# Designing a minibinder for a Lachnospiraceae nucleotidyl transferase domain protein

The target is a polymerase nucleotidyl transferase domain-containing protein from Lachnospiraceae.

Target sequence: MDKKLVLRRFADDVINLLGTSLVKIILYGSYARGDFHENSDMDVMILTSLDDDGIRKIENSVYDIASDYELSENVHISVSIKNIDHFNYWLGALPYYDNVEKEGIVLVG

Starting binder: SRERRLRRRLEMMMRFFEHLVDTYETAKRKKLDNADPLKAMVLELYDEAVDLFEEFAGGDADPDEVDALEDKMERYRRRLQ

Backbone model:
């Protein structure tokens, strides 16, 4: 299956799981920059309105979704799940978040 | 499987943790105002990583993989002191 289509389906599964608590899904890293190679992961950040306790309750379900695509399609999705206010607070101070903001492609949001 | 899921969580958490430690050390060296909040976040994340590591190590994980990860976590812990 085309990796772009897998990523779209992954995003749809996350929408179904998180509902109104989902704020954004951002593709970043080598696939967003276009400098990926055969073994590169697709790096995805999920920004949610859930607090840390809420994230802990759903994160295993998100990781299960990503793992299923790895098994069925041989597409490796590396998922990071962050609270939207936490992400915005640290923008400008964390190069990791700055790179997501600078190079990221918004898939949802 | 549970082991694959734990490995993935730990890998992503460690990747973020490594970036945070580097950011904290820079903030500390430059005496930036956000050094104390960064240290607090790094220490909290380290505690979470330890909990996840113990769950991973307590399962069916490869002992050599467990040992390598433990050594890595200890090296980062020493940098925080």
């Amino acid at each position: 299956m085309d990796k772009k289509l897998v990523l779209r389906r992954f995003a749809d599964d996350v929408i179904n799981l998180l509902g109104t608590s989902l704020v954004k899904i951002i593709l970043y890293g080598s696939y967003a920059r276009g400098d990926f190679h055969e073994n590169s992961d697709m790096d995805v950040m999920i920004l949610t309105s859930l607090d840390d306790d809420g994230i802990r309750k759903i994160e295993n379900s998100v990781y299960d979704i990503a793992s299923d695509y790895e098994l069925s399609e041989n597409v490796h999705i590396s998922v990071s799940i962050k609270n939207i206010d936490h992400f915005n607070y640290w923008l400008g101070a964390l190069p990791y978040y700055d790179n997501v903001e600078k190079e990221g492609i918004v898939l949802v949001g | 499987s549970r082991e694959r899921r734990l490995r993935r969580r730990l890998e992503m958490m460690m990747r973020f943790f490594e970036h945070l430690v580097d950011t904290y050390e820079t903030a500390k060296r430059k005496k930036l105002d956000n050094a104390d909040p960064l240290k607090a976040m790094v220490l909290e994340l380290y505690d979470e990583a330890v909990d996840l590591f113990e769950e991973f190590a307590g399962g069916d994980a490869d002992p050599d993989e467990v040992d390598a990860l433990e050594d890595k976590m200890e090296r980062y812990r020493r940098r925080l002191q």

All structures and binding effects here are computed, with a model scoring each interface, and none is measured.

## Step 1: M12E

Binder M12, in helix 1, lies against the target's strand at S78, V79 and S80. Can glutamate take its place? The prediction is a large loss. The model cannot place the binder reliably, perhaps because a long acidic side chain fits poorly where methionine packed.

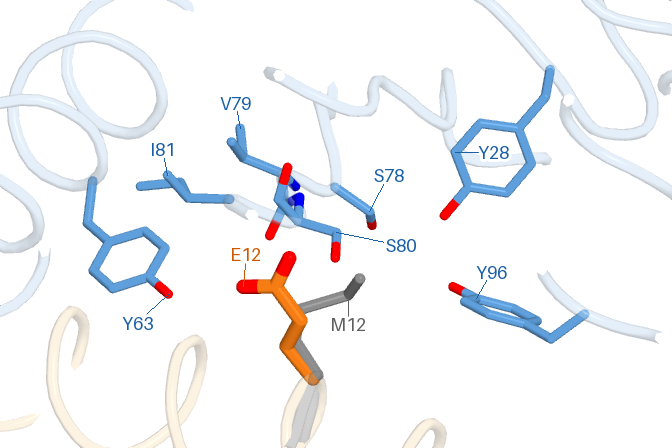
M12E overlaid on the earlier pose near target S78, V79 and S80, with the old side chain gray, the new one orange and target residues blue. Dashes in these pictures mark polar contacts in a single prediction; a bond that most other predictions lack is treated as absent in the text.

## Step 2: R8Y/M12D/K31G

Binder R8 pairs with target D41 and E70, M12 rests on the strand, and loop residue K31 has no lasting contact. What happens when all three change? The result is far superior by the score and becomes the running best. Y8 packs against target Y63, A66, S67 and H76 and hydrogen-bonds to E70. D12 hydrogen-bonds to target S80 and pairs with K82, while G31 stays clear. The ring and the short acid plausibly fit these surfaces well, though their contributions cannot be separated.

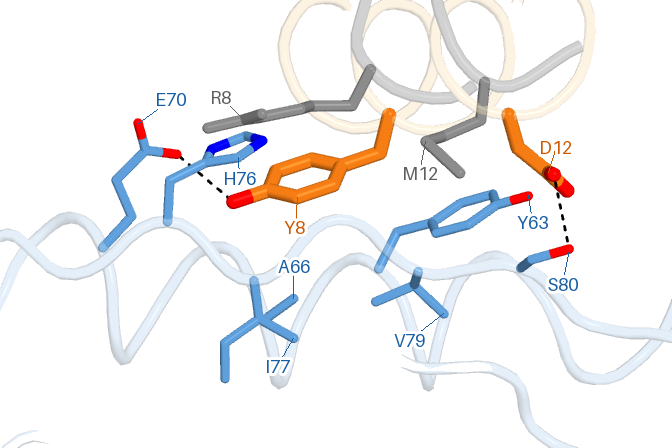
R8Y and M12D with target Y63, A66, E70, H76 and S80.

## Step 3: V42F

Binder V42, in helix 2, makes no steady contact with the target. Does a phenylalanine there matter? It brings a predicted gain and is carried forward. F42 stays off the target too, but binder E48 gains a salt bridge to target R56, while binder L20 leaves target L94. The effect is presumably indirect, perhaps through altered helix packing.

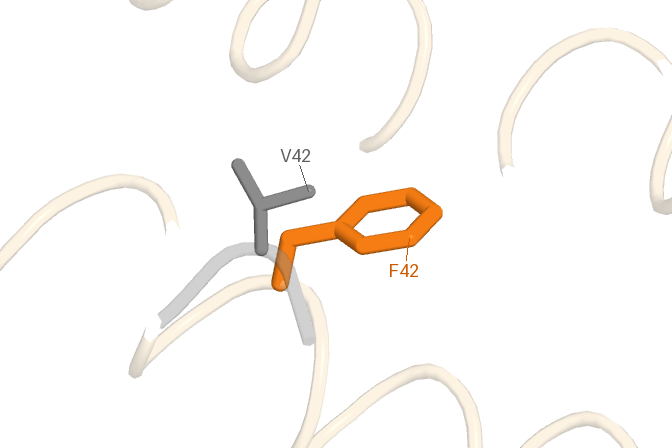
V42F, with no target residue close enough to draw.

## Step 4: R5Y/D12S/R15K

In helix 1, R5 touches target N60 and pairs with D64, D12 bonds to target S80, and R15 to the backbone of target V79. How do tyrosine, serine and lysine compare? Together they are computed to be strongly unfavorable. Y5 reaches target E59, N60 and Y63, and K15 finds D43 and S78, but S12 only grazes the strand. Losing the D64 salt bridge and the S80 hydrogen bond may outweigh the new contacts.

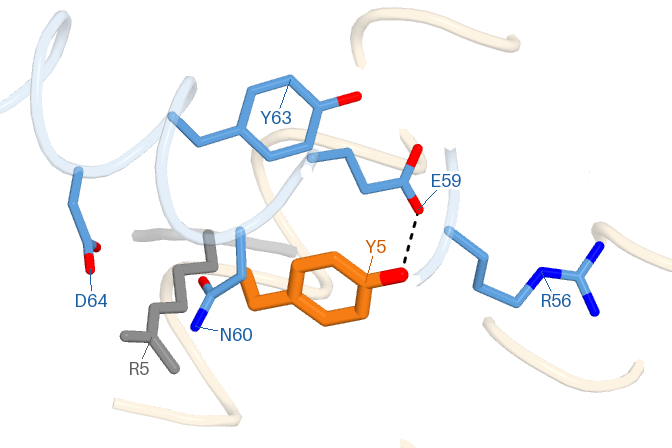
R5Y beside target E59, N60, Y63 and D64.

## Step 5: R5Q/H19R/L38F

Binder R5 pairs with target D64, H19 leans on target Y96, and L38 on target W90. Can these three sites take glutamine, arginine and phenylalanine? A large loss is predicted, with no dependable binding pose. Removing a charge pair or crowding the aromatic residues could each be responsible.

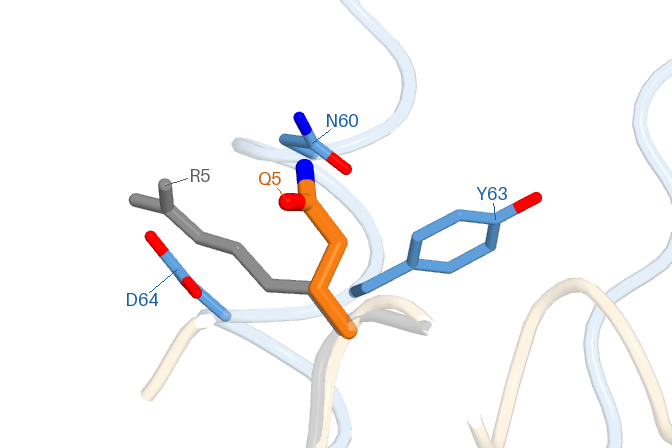
R5Q overlaid on the earlier pose near target N60, Y63 and D64.

## Step 6: R5Y/L38H/M41A

Binder L38 and M41 both cover target W90 from helix 2. What if they become histidine and alanine while R5, the partner of target D64, becomes tyrosine? By the score, this is far inferior. The binder's placement turns uncertain, possibly because W90 loses nonpolar cover just as the salt bridge goes.

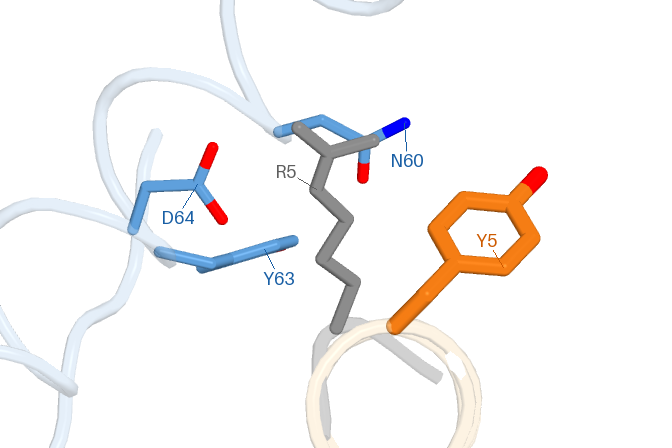
R5Y overlaid on the earlier pose beside target N60, Y63 and D64.

## Step 7: N34W

Binder N34, in helix 2, only brushes target A93. What does tryptophan make of that light contact? The mutation is computed to be highly unfavorable. No reliable pose emerges, suggesting that the large ring is hard to accommodate beside this target loop.

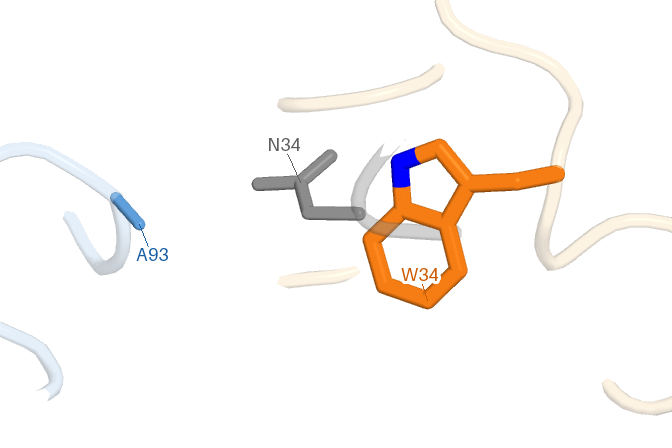
N34W overlaid on the earlier pose next to target A93.

## Step 8: R15A/T23V/P37D

Binder R15 bonds to the backbone of target V79, T23 sits against target L94 and P95, and P37 skims target W90. How do alanine, valine and aspartate fare? They give a large predicted loss and an uncertain complex. Alanine cannot make the side-chain hydrogen bond, and aspartate brings charge near an aromatic ring, so either might contribute.

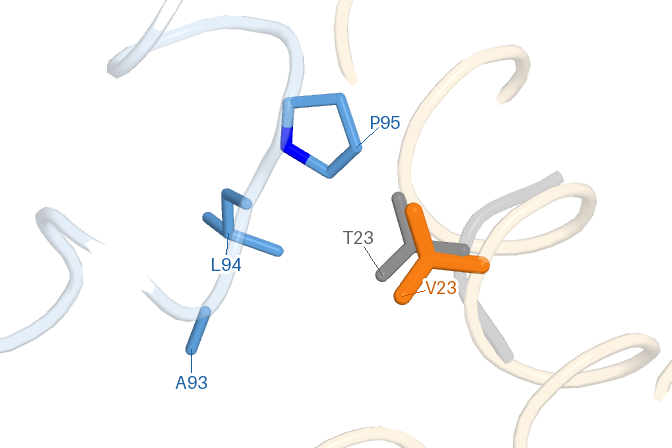
T23V with target A93, L94 and P95.

## Step 9: V66I

Binder V66, in helix 3, has no lasting target contact. Does one more carbon register? The score is essentially unchanged, and the running best keeps valine. I66 also stays away from the target, as expected for a conservative change outside the interface.

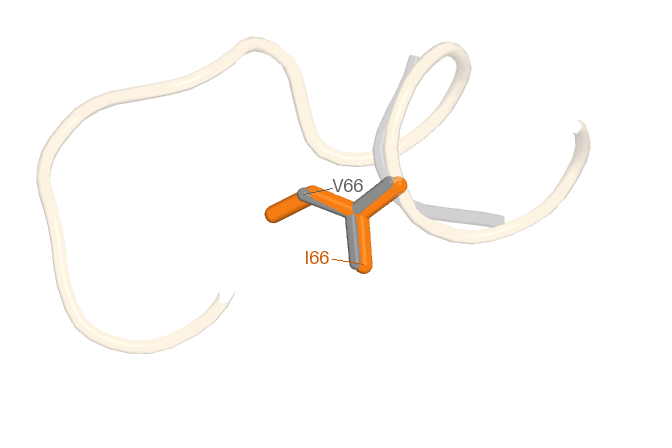
V66I, with no target residue within drawing range.

## Step 10: E11M/R15W/F16Y

Binder E11 and R15 hydrogen-bond to target H76 and V79 respectively, while F16 nestles among target L94, Y96 and Y97. What comes of methionine, tryptophan and tyrosine here? The design is far inferior by the score and has no trustworthy pose. Two polar contacts are put at risk and a hydroxyl enters a hydrophobic patch, but the blame cannot be divided.

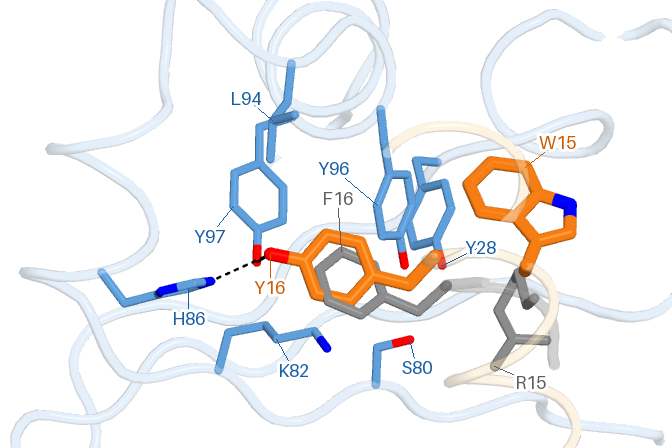
F16Y and R15W among target Y28, S80, K82, L94, Y96 and Y97.

## Step 11: Y8Q

Binder Y8 touches target Y63, A66, S67 and H76 and bonds to E70. Can glutamine do the same job? The model predicts a large loss. Q8 keeps Y63 and hydrogen-bonds to S67 but gives up the other partners, and binder E11 loses its bond to target H76. This lone mutation suggests that tyrosine's broad ring and hydroxyl anchor this region.

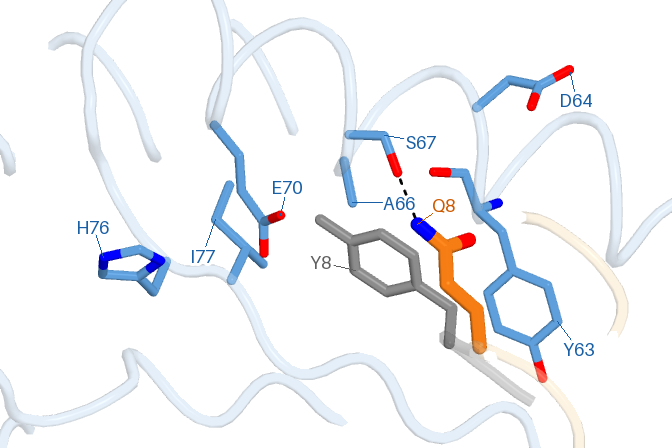
Y8Q with target Y63, A66, S67, E70 and H76.

## Step 12: R9L/E11D/N34H

Binder R9 packs along target Y63 and pairs with E59, though near the like-charged R56. E11 bonds to target H76, and N34 grazes target A93. Where do leucine, aspartate and histidine lead? The combination is computed to be very unfavorable. L9 retains the packing without the salt bridge, D11 falls short of H76, and binder Y8 slips off target A66 and H76. New packing between H34 and A93 apparently cannot compensate.

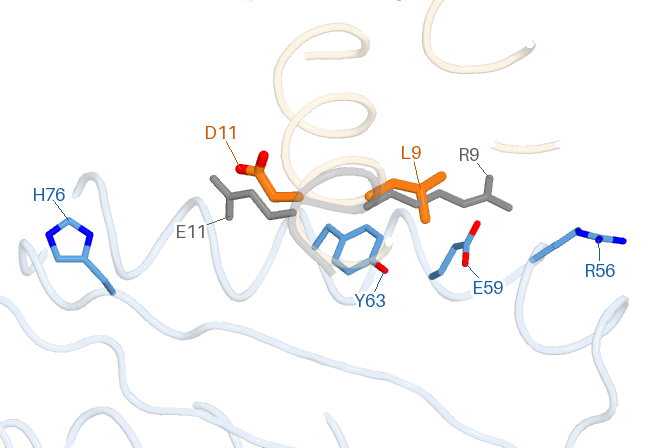
R9L and E11D near target R56, E59, Y63 and H76.

## Step 13: R9I/R15N/F16Q

Binder R9 pairs with target E59, R15 reaches the target's strand, and F16 fills the patch around target Y96. Will isoleucine, asparagine and glutamine serve? The outcome is a large predicted loss, without a settled pose. Removing two positive charges and an aromatic ring probably weakens several parts of the interface at once.

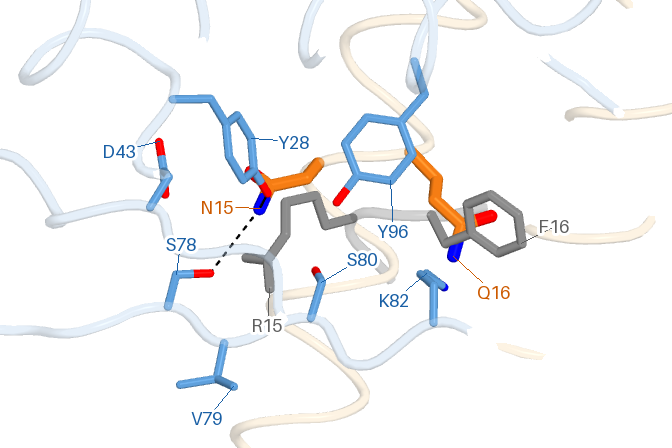
R15N and F16Q near target D43, S78, V79, S80 and Y96.

## Step 14: R9N/H19Y/N34W

Binder R9 meets target E59 and Y63, H19 touches target Y96, and N34 lies by target A93. What follows from asparagine, tyrosine and tryptophan? This variant is far inferior by the score, and its placement is unreliable. N34W did as much alone, so we learn little about the other two mutations.

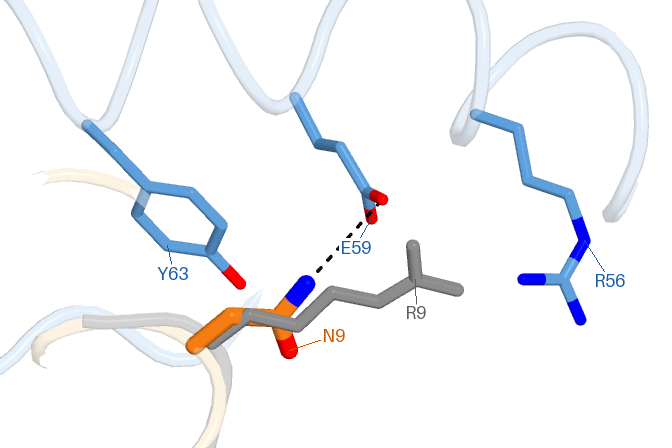
R9N with target R56, E59 and Y63.

## Step 15: R9K/R15K/L38V

Binder R9 pairs with target E59, R15 bonds to the backbone of target V79, and L38 covers target W90. What about two lysines and a valine? They are computed to be favorable, giving a new running best. K9 keeps the E59 salt bridge and Y63 packing without the close approach to target R56. K15 pairs with target D43 and hydrogen-bonds to Y28 and S78. V38 touches the target only lightly, but binder P37 and L20 now pack against target W90 and L94 respectively.

Better-placed charges may explain the gain, though no mutation is isolated. R15K also appeared in step 4, so its value may depend on the mutations that accompany it.

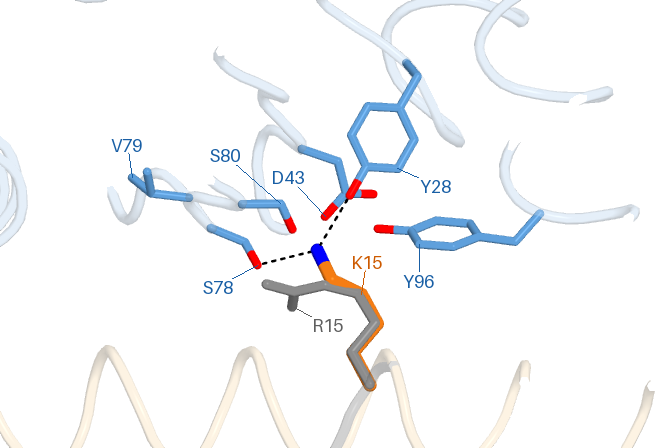
R15K with target Y28, D43, S78 and V79.

## Step 16: H19W

Binder H19 rests on target Y96. How does a larger aromatic ring do there? A large loss is predicted, and the model finds no convincing pose. Histidine may fit this spot in a way that bulkier side chains do not, consistent with the losses that included arginine or tyrosine here.

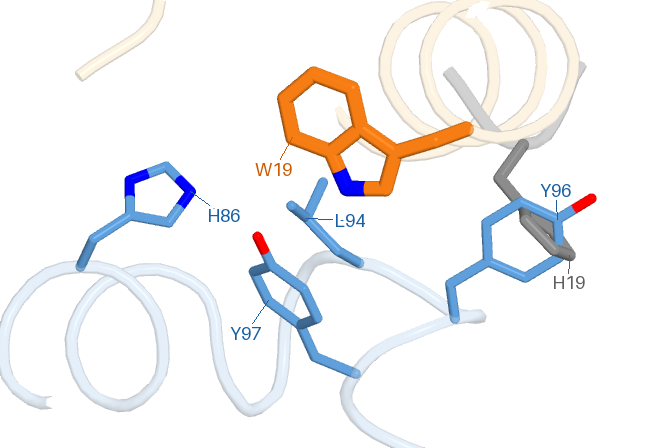
H19W near target H86, L94, Y96 and Y97.

## What the predictions favor

The best design comes from step 15 and carries R8Y/R9K/M12D/R15K/K31G/L38V/V42F. It is far superior to the start by the score, and its interface is modelled with confidence.

Final binder: SRERRLRYKLEDMMKFFEHLVDTYETAKRKGLDNADPVKAMFLELYDEAVDLFEEFAGGDADPDEVDALEDKMERYRRRLQ

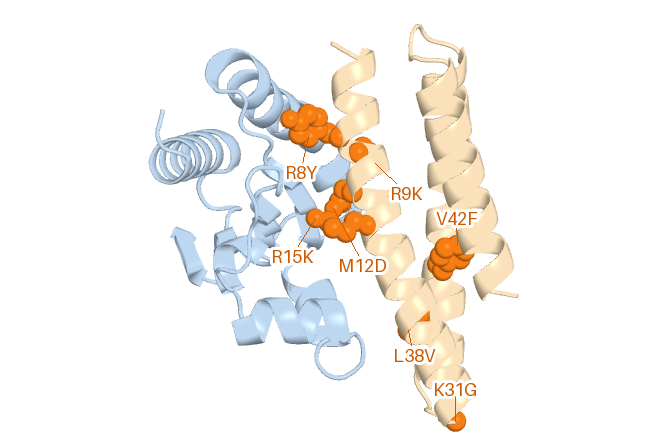
The final complex, with the target pale blue, the binder pale orange and side chains that differ from the start as orange spheres.

Binder helix 1 carries most of the interface. The predictions favor tyrosine at position 8, spanning target Y63, A66, S67, E70 and H76. Around it, positive binder residues meet target acids: R4 with E70, R5 with D64, K9 with E59 and K15 with D43. Binder E11 reaches target H76, and the short acid D12 bonds to target S80. Apart from Y8, these preferences rest on modelled contacts and combined mutations.

Farther along, the target's W90 and L94 to Y97 call for close, largely nonpolar packing, supplied by binder F16, H19, L20, T23, P37 and M41. Binder F42 appears to help indirectly.

The predictions argue against glutamine at binder position 8, glutamate at 12 in the starting design, and tryptophan at 19 or 34. Every variant that removes the positive charge at 5, 9 or 15 also loses heavily, although always alongside other mutations.